Designing a minibinder around a loop tryptophan

A tryptophan in a loop was the centerpiece of this site on a YdhG-like domain-containing protein from Rhodobacterales. A helical minibinder of 71 residues gathered several side chains around it. All structures and binding effects described here were inferred by computation, not observed in experiments.

The target sequence: MSEGVSSFADTQPMPDLPDDIQTQVKKWPAPAQAHFTALRGIVHEVAQRAEIGGLTETLKWGQPSWLPTRPRIGSTLRCDWHETAPQRLSLYVHCQTTLAETMRTLYPGAFAYEGNRALHLALDAPLPEATIDHCALLTLTYHRKSA

The starting binder: NRFLDFALDMVERKRKKANPRQRPIADMIERLLREGDFERLMALLEAGGSDDEDKRDASDLVSDMLSEYQQ

Folding the sequences together gives this model.
């Protein structure tokens, strides 16, 4: 403590990845793991900046998932890699929301959209980090009133 | 029918990845599908914002099912 030096990382550390999520993600190819790690960092930064009052990380149906811990704040963002489409990492939003429609309108070229819930990211390209930041914000604050 | 076959196949794949809390949710959704209780399935779909984690997980599965069938 009297180390005399403290990094900014020591003041606001991101929580450890839950063990079950780590086990699942370790099964993915290395590029998908790298994209997941970057995605997770963006999601946690957004959650903190938007002051949503806590972020829950769990597996849902085997998929890494993020949602606000408090009720009526936002919607769930899920992430998965599928052997049947090995060149991409997929993000999922709930199909009853307007999220995919809104994202397609704002960022028509940022993802390959599928239906009203899937946003696909190429594993051989850099993440569109600014776009993902905004999309995560829209998702995690989906139910929050704009007061 | 084609939707029922698709939906039951998806429920089985999700059940294999379910944790112990989620497994009864998959069983319930399978039952609703086989009984044709679409009113209750739609109610689950609309429960995505529920305070109840089980209802949110059920809603996510029904959402996946409907969205993927339309593709």
């Amino acid at each position: 403590m009297s180390e005399g030096v403290s990094s900014f990382a020591d003041t606001q550390p991101m929580p450890d990845l839950p063990d079950d999520i780590q086990t699942q993600v370790k099964k993915w190819p290395a590029p998908a793991q790298a994209h997941f790690t970057a995605l997770r960092g963006i999601v946690h930064e957004v959650a903190q900046r938007a002051e949503i009052g806590g972020l829950t990380e769990t597996l849902k149906w085997g998929q890494p998932s993020w949602l606000p811990t408090r009720p009526r704040i936002g919607s769930t963002l899920r992430c998965d890699w599928h052997e049947t489409a090995p060149q991409r990492l997929s993000l999922y939003v709930h199909c009853q929301t307007t999220l995919a429609e809104t994202m397609r309108t704002l960022y028509p070229g940022a993802f390959a959209y599928e239906g009203n819930r899937a946003l696909h990211l190429a594993l051989d390209a850099p993440l569109p980090e600014a776009t993902i930041d905004h999309c995560a914000l829209l998702t995690l604050t989906y139910h929050r009133k704009s007061a | 029918n084609r939707f029922l076959d698709f939906a039951l196949d998806m429920v089985e794949r999700k059940r294999k990845k379910a944790n112990p809390r989620q497994r009864p949710i998959a069983d319930m959704i399978e039952r609703l599908l086989r009984e044709g209780d679409f009113e209750r399935l739609m109610a689950l779909l609309e429960a995505g914002g529920s305070d109840d984690e089980d209802k949110r997980d059920a809603s996510d599965l029904v959402s996946d099912m409907l969205s993927e069938y339309q593709q």

The tryptophan, W61, lay against the binder's K14, A18, Q22, I25, A26, D57 and L61. Along the binder's fourth helix, D57 paired with the target's K60, D64 with R78 and R117, and E68 with R117. Each mutant was made from the best design so far, called the parent sequence.

After S59A, in the fourth helix, the binder showed a large loss in predicted affinity relative to the parent sequence. The serine had hydrogen-bonded to the target's H94. Alanine, lacking the hydroxyl, only grazed that histidine, and the binder's S63 lost touch with it too.

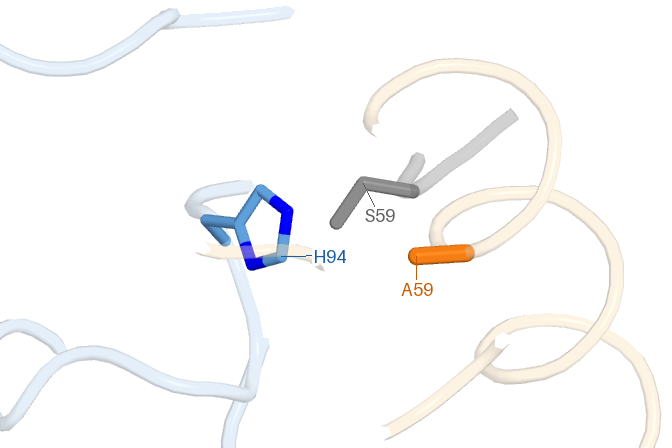
S59A beside the target's H94, with the old side chain in gray, the new one in orange and the target in blue. Only one of the repeated predictions is pictured each time, with dashes for its possible hydrogen bonds; the discussion ignores those that don't recur across predictions.

I25T with D57E appeared highly detrimental to predicted binding. I25, in the second helix, had rested on the target's W61, while D57 had held both K60 and W61. No reliable bound structure emerged, so the damage could not be traced to either change.

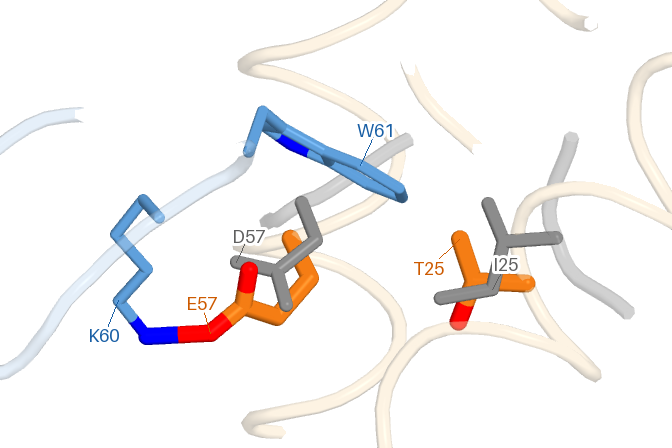
D57E and I25T with the target's K60 and W61.

K17I with D57S was predicted to bind more loosely than the parent sequence. In the first helix, isoleucine touched the target's W61 where lysine had touched G62. Serine kept the backbone hydrogen bond to W61 but replaced the salt bridge to K60 with a hydrogen bond, plausibly a weaker hold.

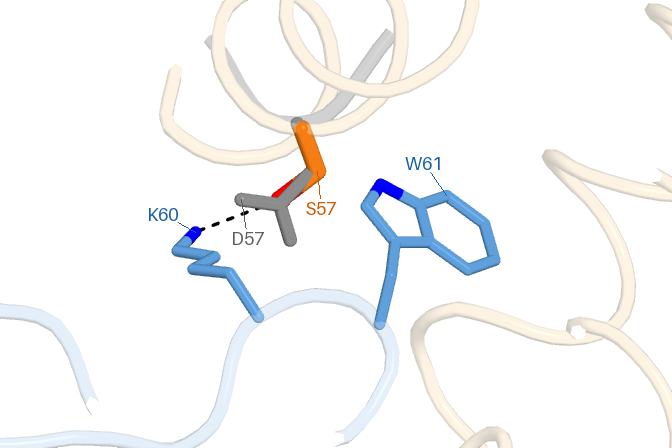
D57S with the target's K60 and W61.

After E68Q, computed affinity fell below that of the parent sequence. Glutamate had formed a salt bridge with the target's R117, whereas the similarly sized but neutral glutamine found no lasting partner. The charge seemed to be what mattered.

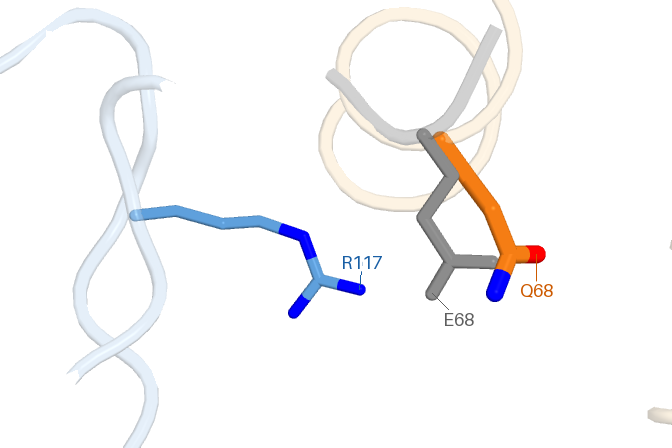
E68Q with the target's R117.

A26V with D57L appeared very harmful to modelled binding, and the binder could not be placed with confidence. Leucine could not replace aspartate's charge pairing with the target's K60, and valine may have crowded W61 where alanine had fitted, but both explanations remained guesses.

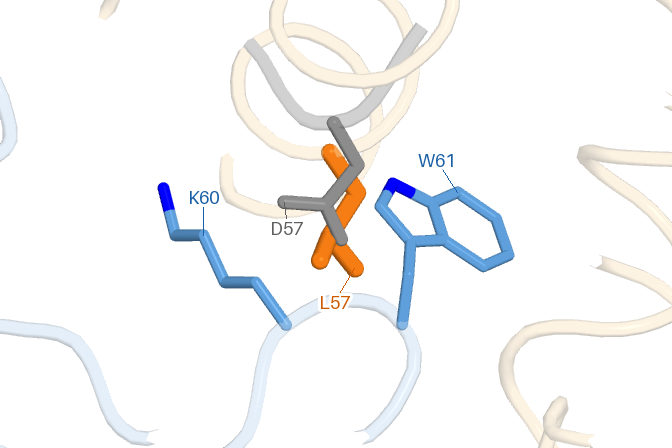
D57L with the target's K60 and W61.

G49D, in a binder loop, was predicted to bind more tightly than the parent sequence. Glycine had scarcely reached the target's H143, while aspartate lay against it and formed a hydrogen bond, apparently adding an anchor. The binder's S67 also gained a hydrogen bond to the target's N116. G49D was carried forward.

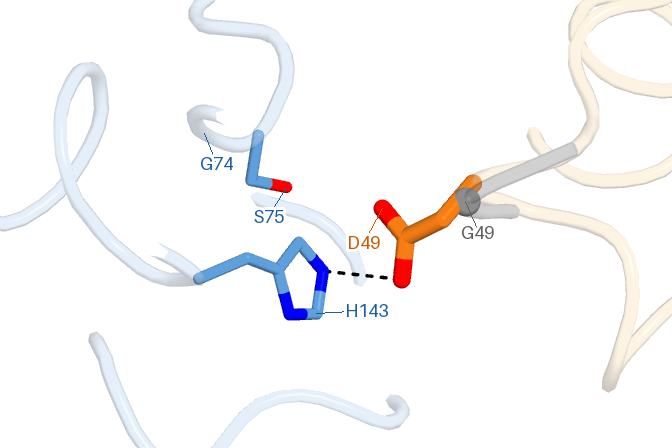
G49D with the target's G74, S75 and H143.

After I25W and E68Q together, predicted affinity dropped far below that of the new parent sequence. Despite its size, tryptophan did not maintain isoleucine's contact with the target's W61, and glutamine gave up the salt bridge to R117. E68Q had already hurt alone, and the steeper fall suggested a further cost from I25W.

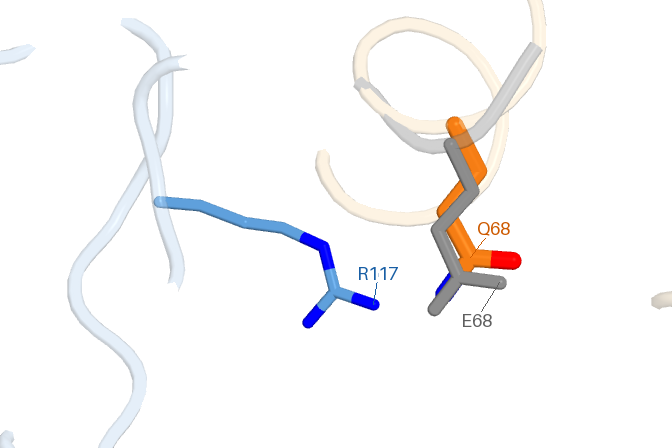
E68Q beside the target's R117.

L45H, in the third helix, appeared detrimental to computed binding. Histidine touched the target's Q96 as leucine had, but the binder's S63 lost its hold on the target's H94 and the backbone of C95. The more polar ring may have unsettled the neighboring fit.

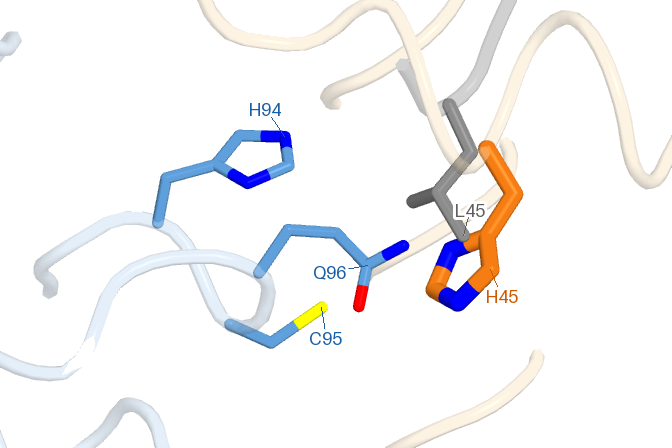
L45H with the target's H94, C95 and Q96.

S67I, late in the fourth helix, was expected to bind far more loosely than the parent sequence. Isoleucine met the target's C95 and R117 but forfeited serine's hydrogen bond to N116, and the binder's S63 came away from H94 and C95. Branching close to the backbone perhaps wedged the surfaces apart.

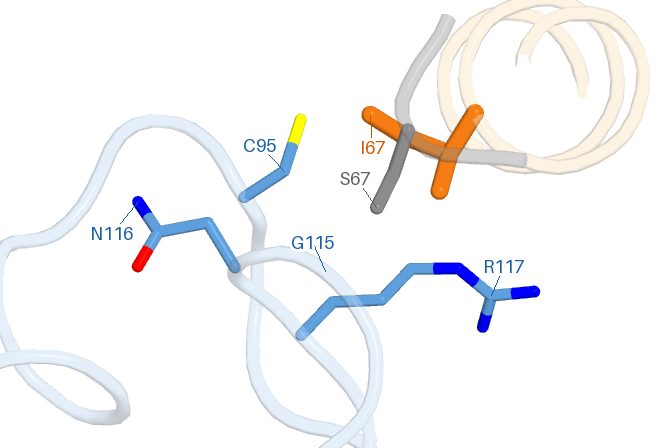
S67I with the target's C95, N116 and R117.

After Q22E, in the second helix, the binder showed a predicted gain in affinity. Glutamate kept glutamine's contact with the target's W61 and the hydrogen bond to its backbone, and also reached K60. A negative charge probably suited that lysine's surroundings, although no salt bridge appeared. Q22E joined the parent sequence.

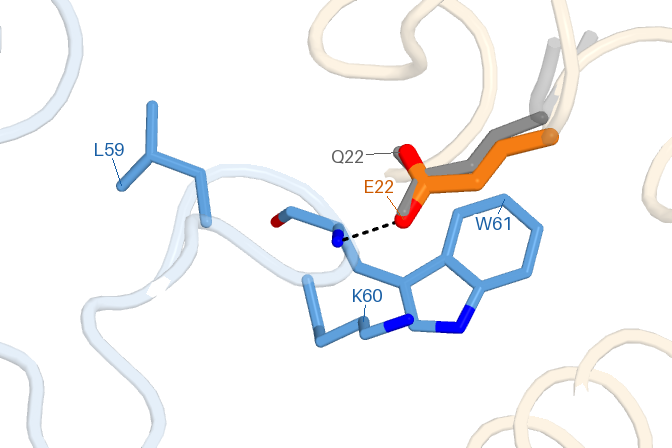
Q22E with the target's L59, K60 and W61.

K17R with D60M appeared beneficial to modelled binding. Lysine had simply touched the target's G62, whereas arginine added a hydrogen bond to its backbone and a salt bridge to D80. In the fourth helix, aspartate had met only the target's R78, while the longer, nonpolar methionine spread across K60, W61, T76 and R78. Either change could have supplied the gain, and both were kept.

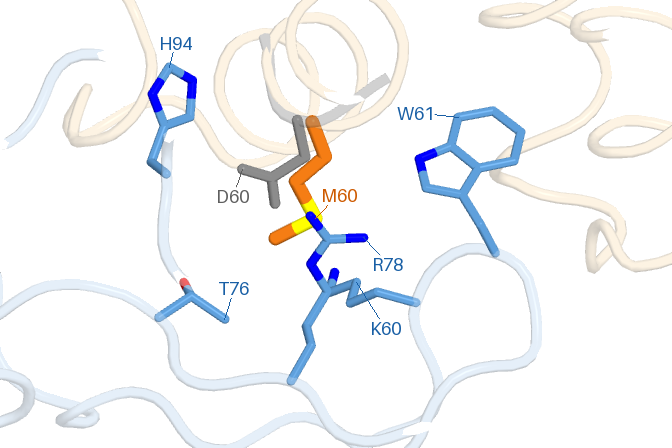
D60M with the target's K60, W61, T76 and R78.

D51H, in a binder loop, was about level with the parent sequence in predicted affinity. A salt bridge to the target's R72 gave way to a hydrogen bond and contact with P71 and R72, while the binder's D49 let go of the target's S75. The trade seemed even, and the change was not kept.

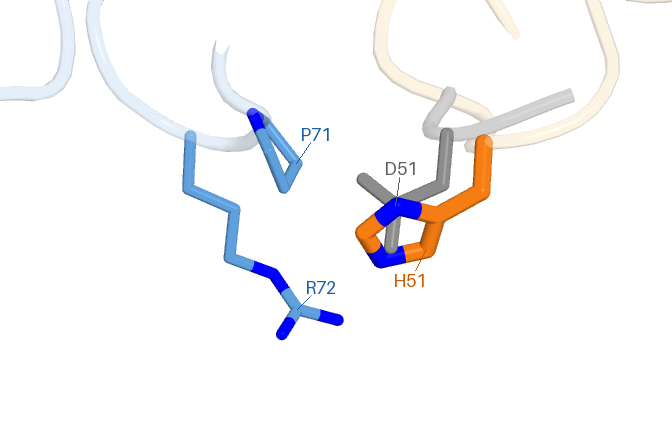
D51H with the target's P71 and R72.

After A26P, computed affinity stayed roughly the same. Proline sat against the target's W61 as alanine had, suggesting room for a compact ring, though the binder's D49 again lost the target's S75. The parent sequence retained alanine.

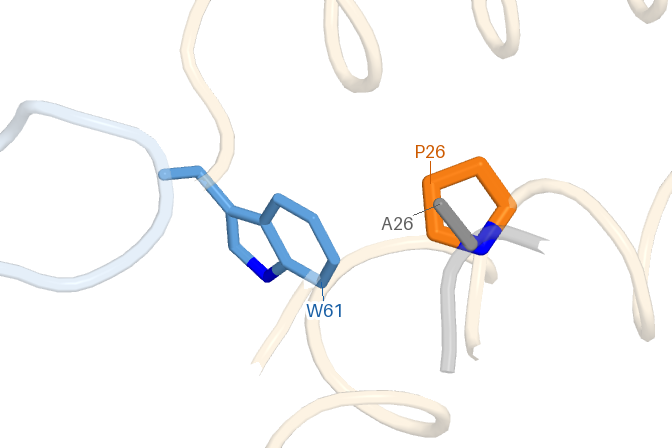
A26P with the target's W61.

E22Q with D64R appeared strongly detrimental to predicted binding. The first change undid an earlier gain and its contact with the target's K60. The second erased the salt bridges to the target's R78 and R117 and put a positive charge beside R117, where repulsion probably added to the cost.

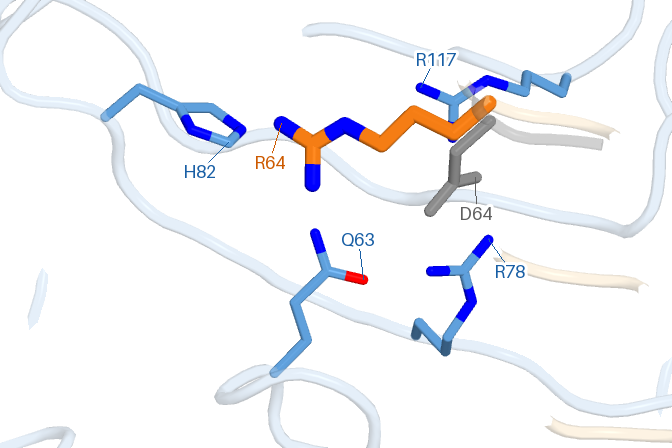
D64R with the target's Q63, R78 and R117.

D57Y with D64W was predicted to be far looser than the parent sequence, and gave no trustworthy bound arrangement. The aspartates had paired with the target's K60, R78 and R117. Bulky neutral rings presumably could not stand in for those charges.

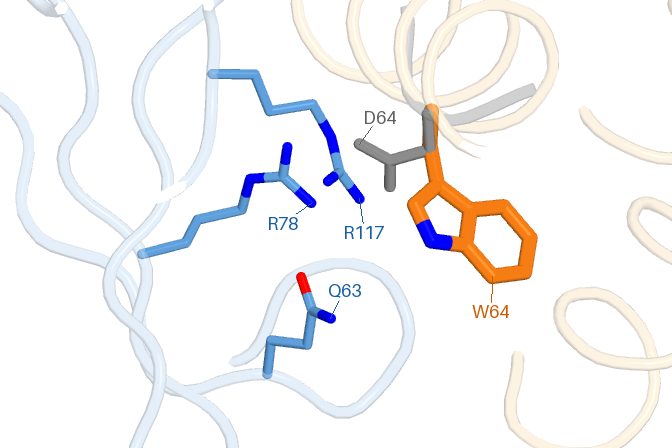
D64W laid onto the earlier design's pose, with the target's Q63, R78 and R117.

After R17Y and E22W, modelled affinity fell sharply. Both rings found the target's loop region, tyrosine at W61 and G62 and tryptophan along L59, K60 and W61. However, the old side chains' salt bridge to D80 and hydrogen bonds to the target's backbone were gone, and added bulk seemed a poor substitute.

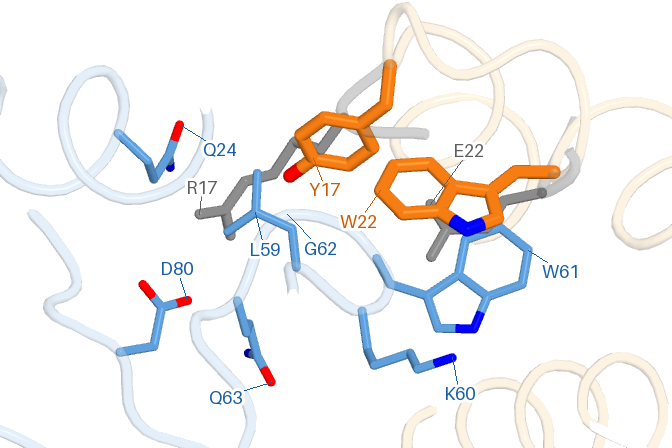
E22W and R17Y with the target's L59, K60, W61, G62 and D80.

E22M with S63H appeared very damaging to computed binding. Methionine still touched the target's K60 and W61, and histidine covered H94, C95 and Q96. Yet each change removed a hydrogen bond to the target's backbone, at W61 and C95 respectively, and either loss may have mattered.

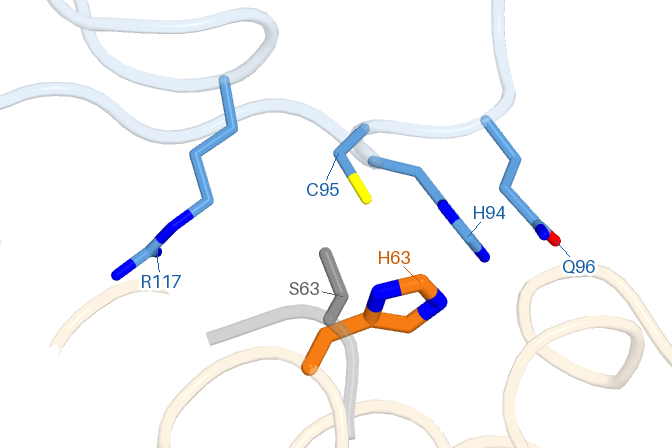
S63H with the target's H94, C95 and Q96.

M60I was practically indistinguishable from the parent sequence in predicted affinity. Isoleucine missed the target's T76 but still covered K60, W61 and R78, suggesting that another nonpolar side chain could serve here. Methionine stayed.

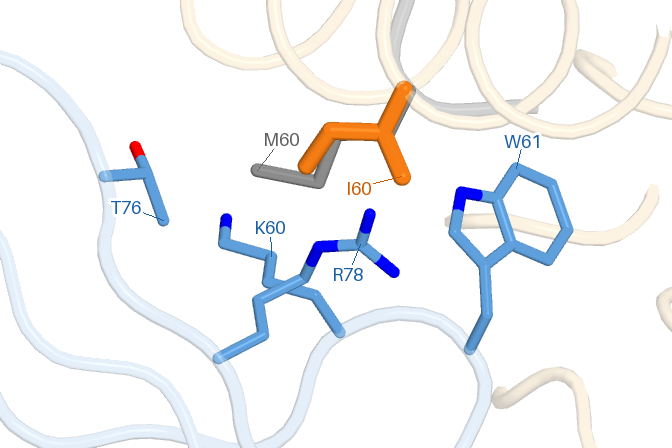
M60I with the target's K60, W61, T76 and R78.

After S67E, expected affinity was on a par with the parent sequence. Glutamate kept serine's contact with the target's R117, reached C95 and hydrogen-bonded to the backbone of N116. The contacts did not explain why this brought no gain, and serine was retained.

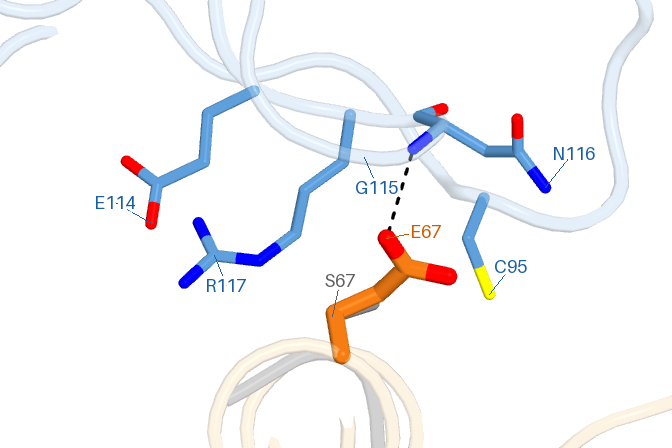
S67E with the target's C95, N116 and R117.

The best design combined K17R, Q22E, G49D and D60M. Its interface was modelled with confidence, and it was predicted to bind far better than the starting binder.

Its sequence: NRFLDFALDMVERKRKRANPRERPIADMIERLLREGDFERLMALLEAGDSDDEDKRDASMLVSDMLSEYQQ

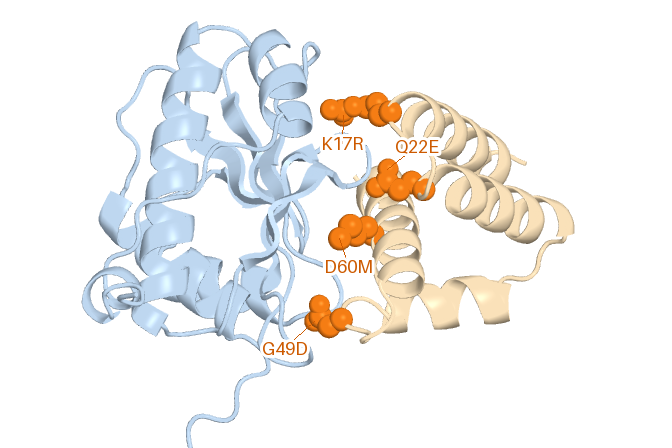
The whole final complex, with the target in pale blue, the binder in pale orange and the side chains that differ from the start as orange spheres.

The predictions favored a binder that cradled the target's W61 in nonpolar side chains and hydrogen-bonded to the nearby backbone. On the binder, that meant isoleucine at 25, a compact alanine or proline at 26 and glutamate at 22, plus arginine at 17 in combination with methionine or isoleucine at 60. They also favored acids at binder positions 57, 64 and 68, facing the target's K60, R78 and R117. Small polar residues completed the interface, with serines at 59 and 63 for the target's H94 and C95, and aspartate at 49 for H143.

Binder position 51 tolerated histidine, and 67 tolerated glutamate. The predictions argued against isoleucine at 67, histidine at 45 and mutants that neutralized or reversed the acids at 57, 64 or 68. They likewise disfavored trading a well-placed hydrogen bond for a bulkier side chain, even one that touched more of the target.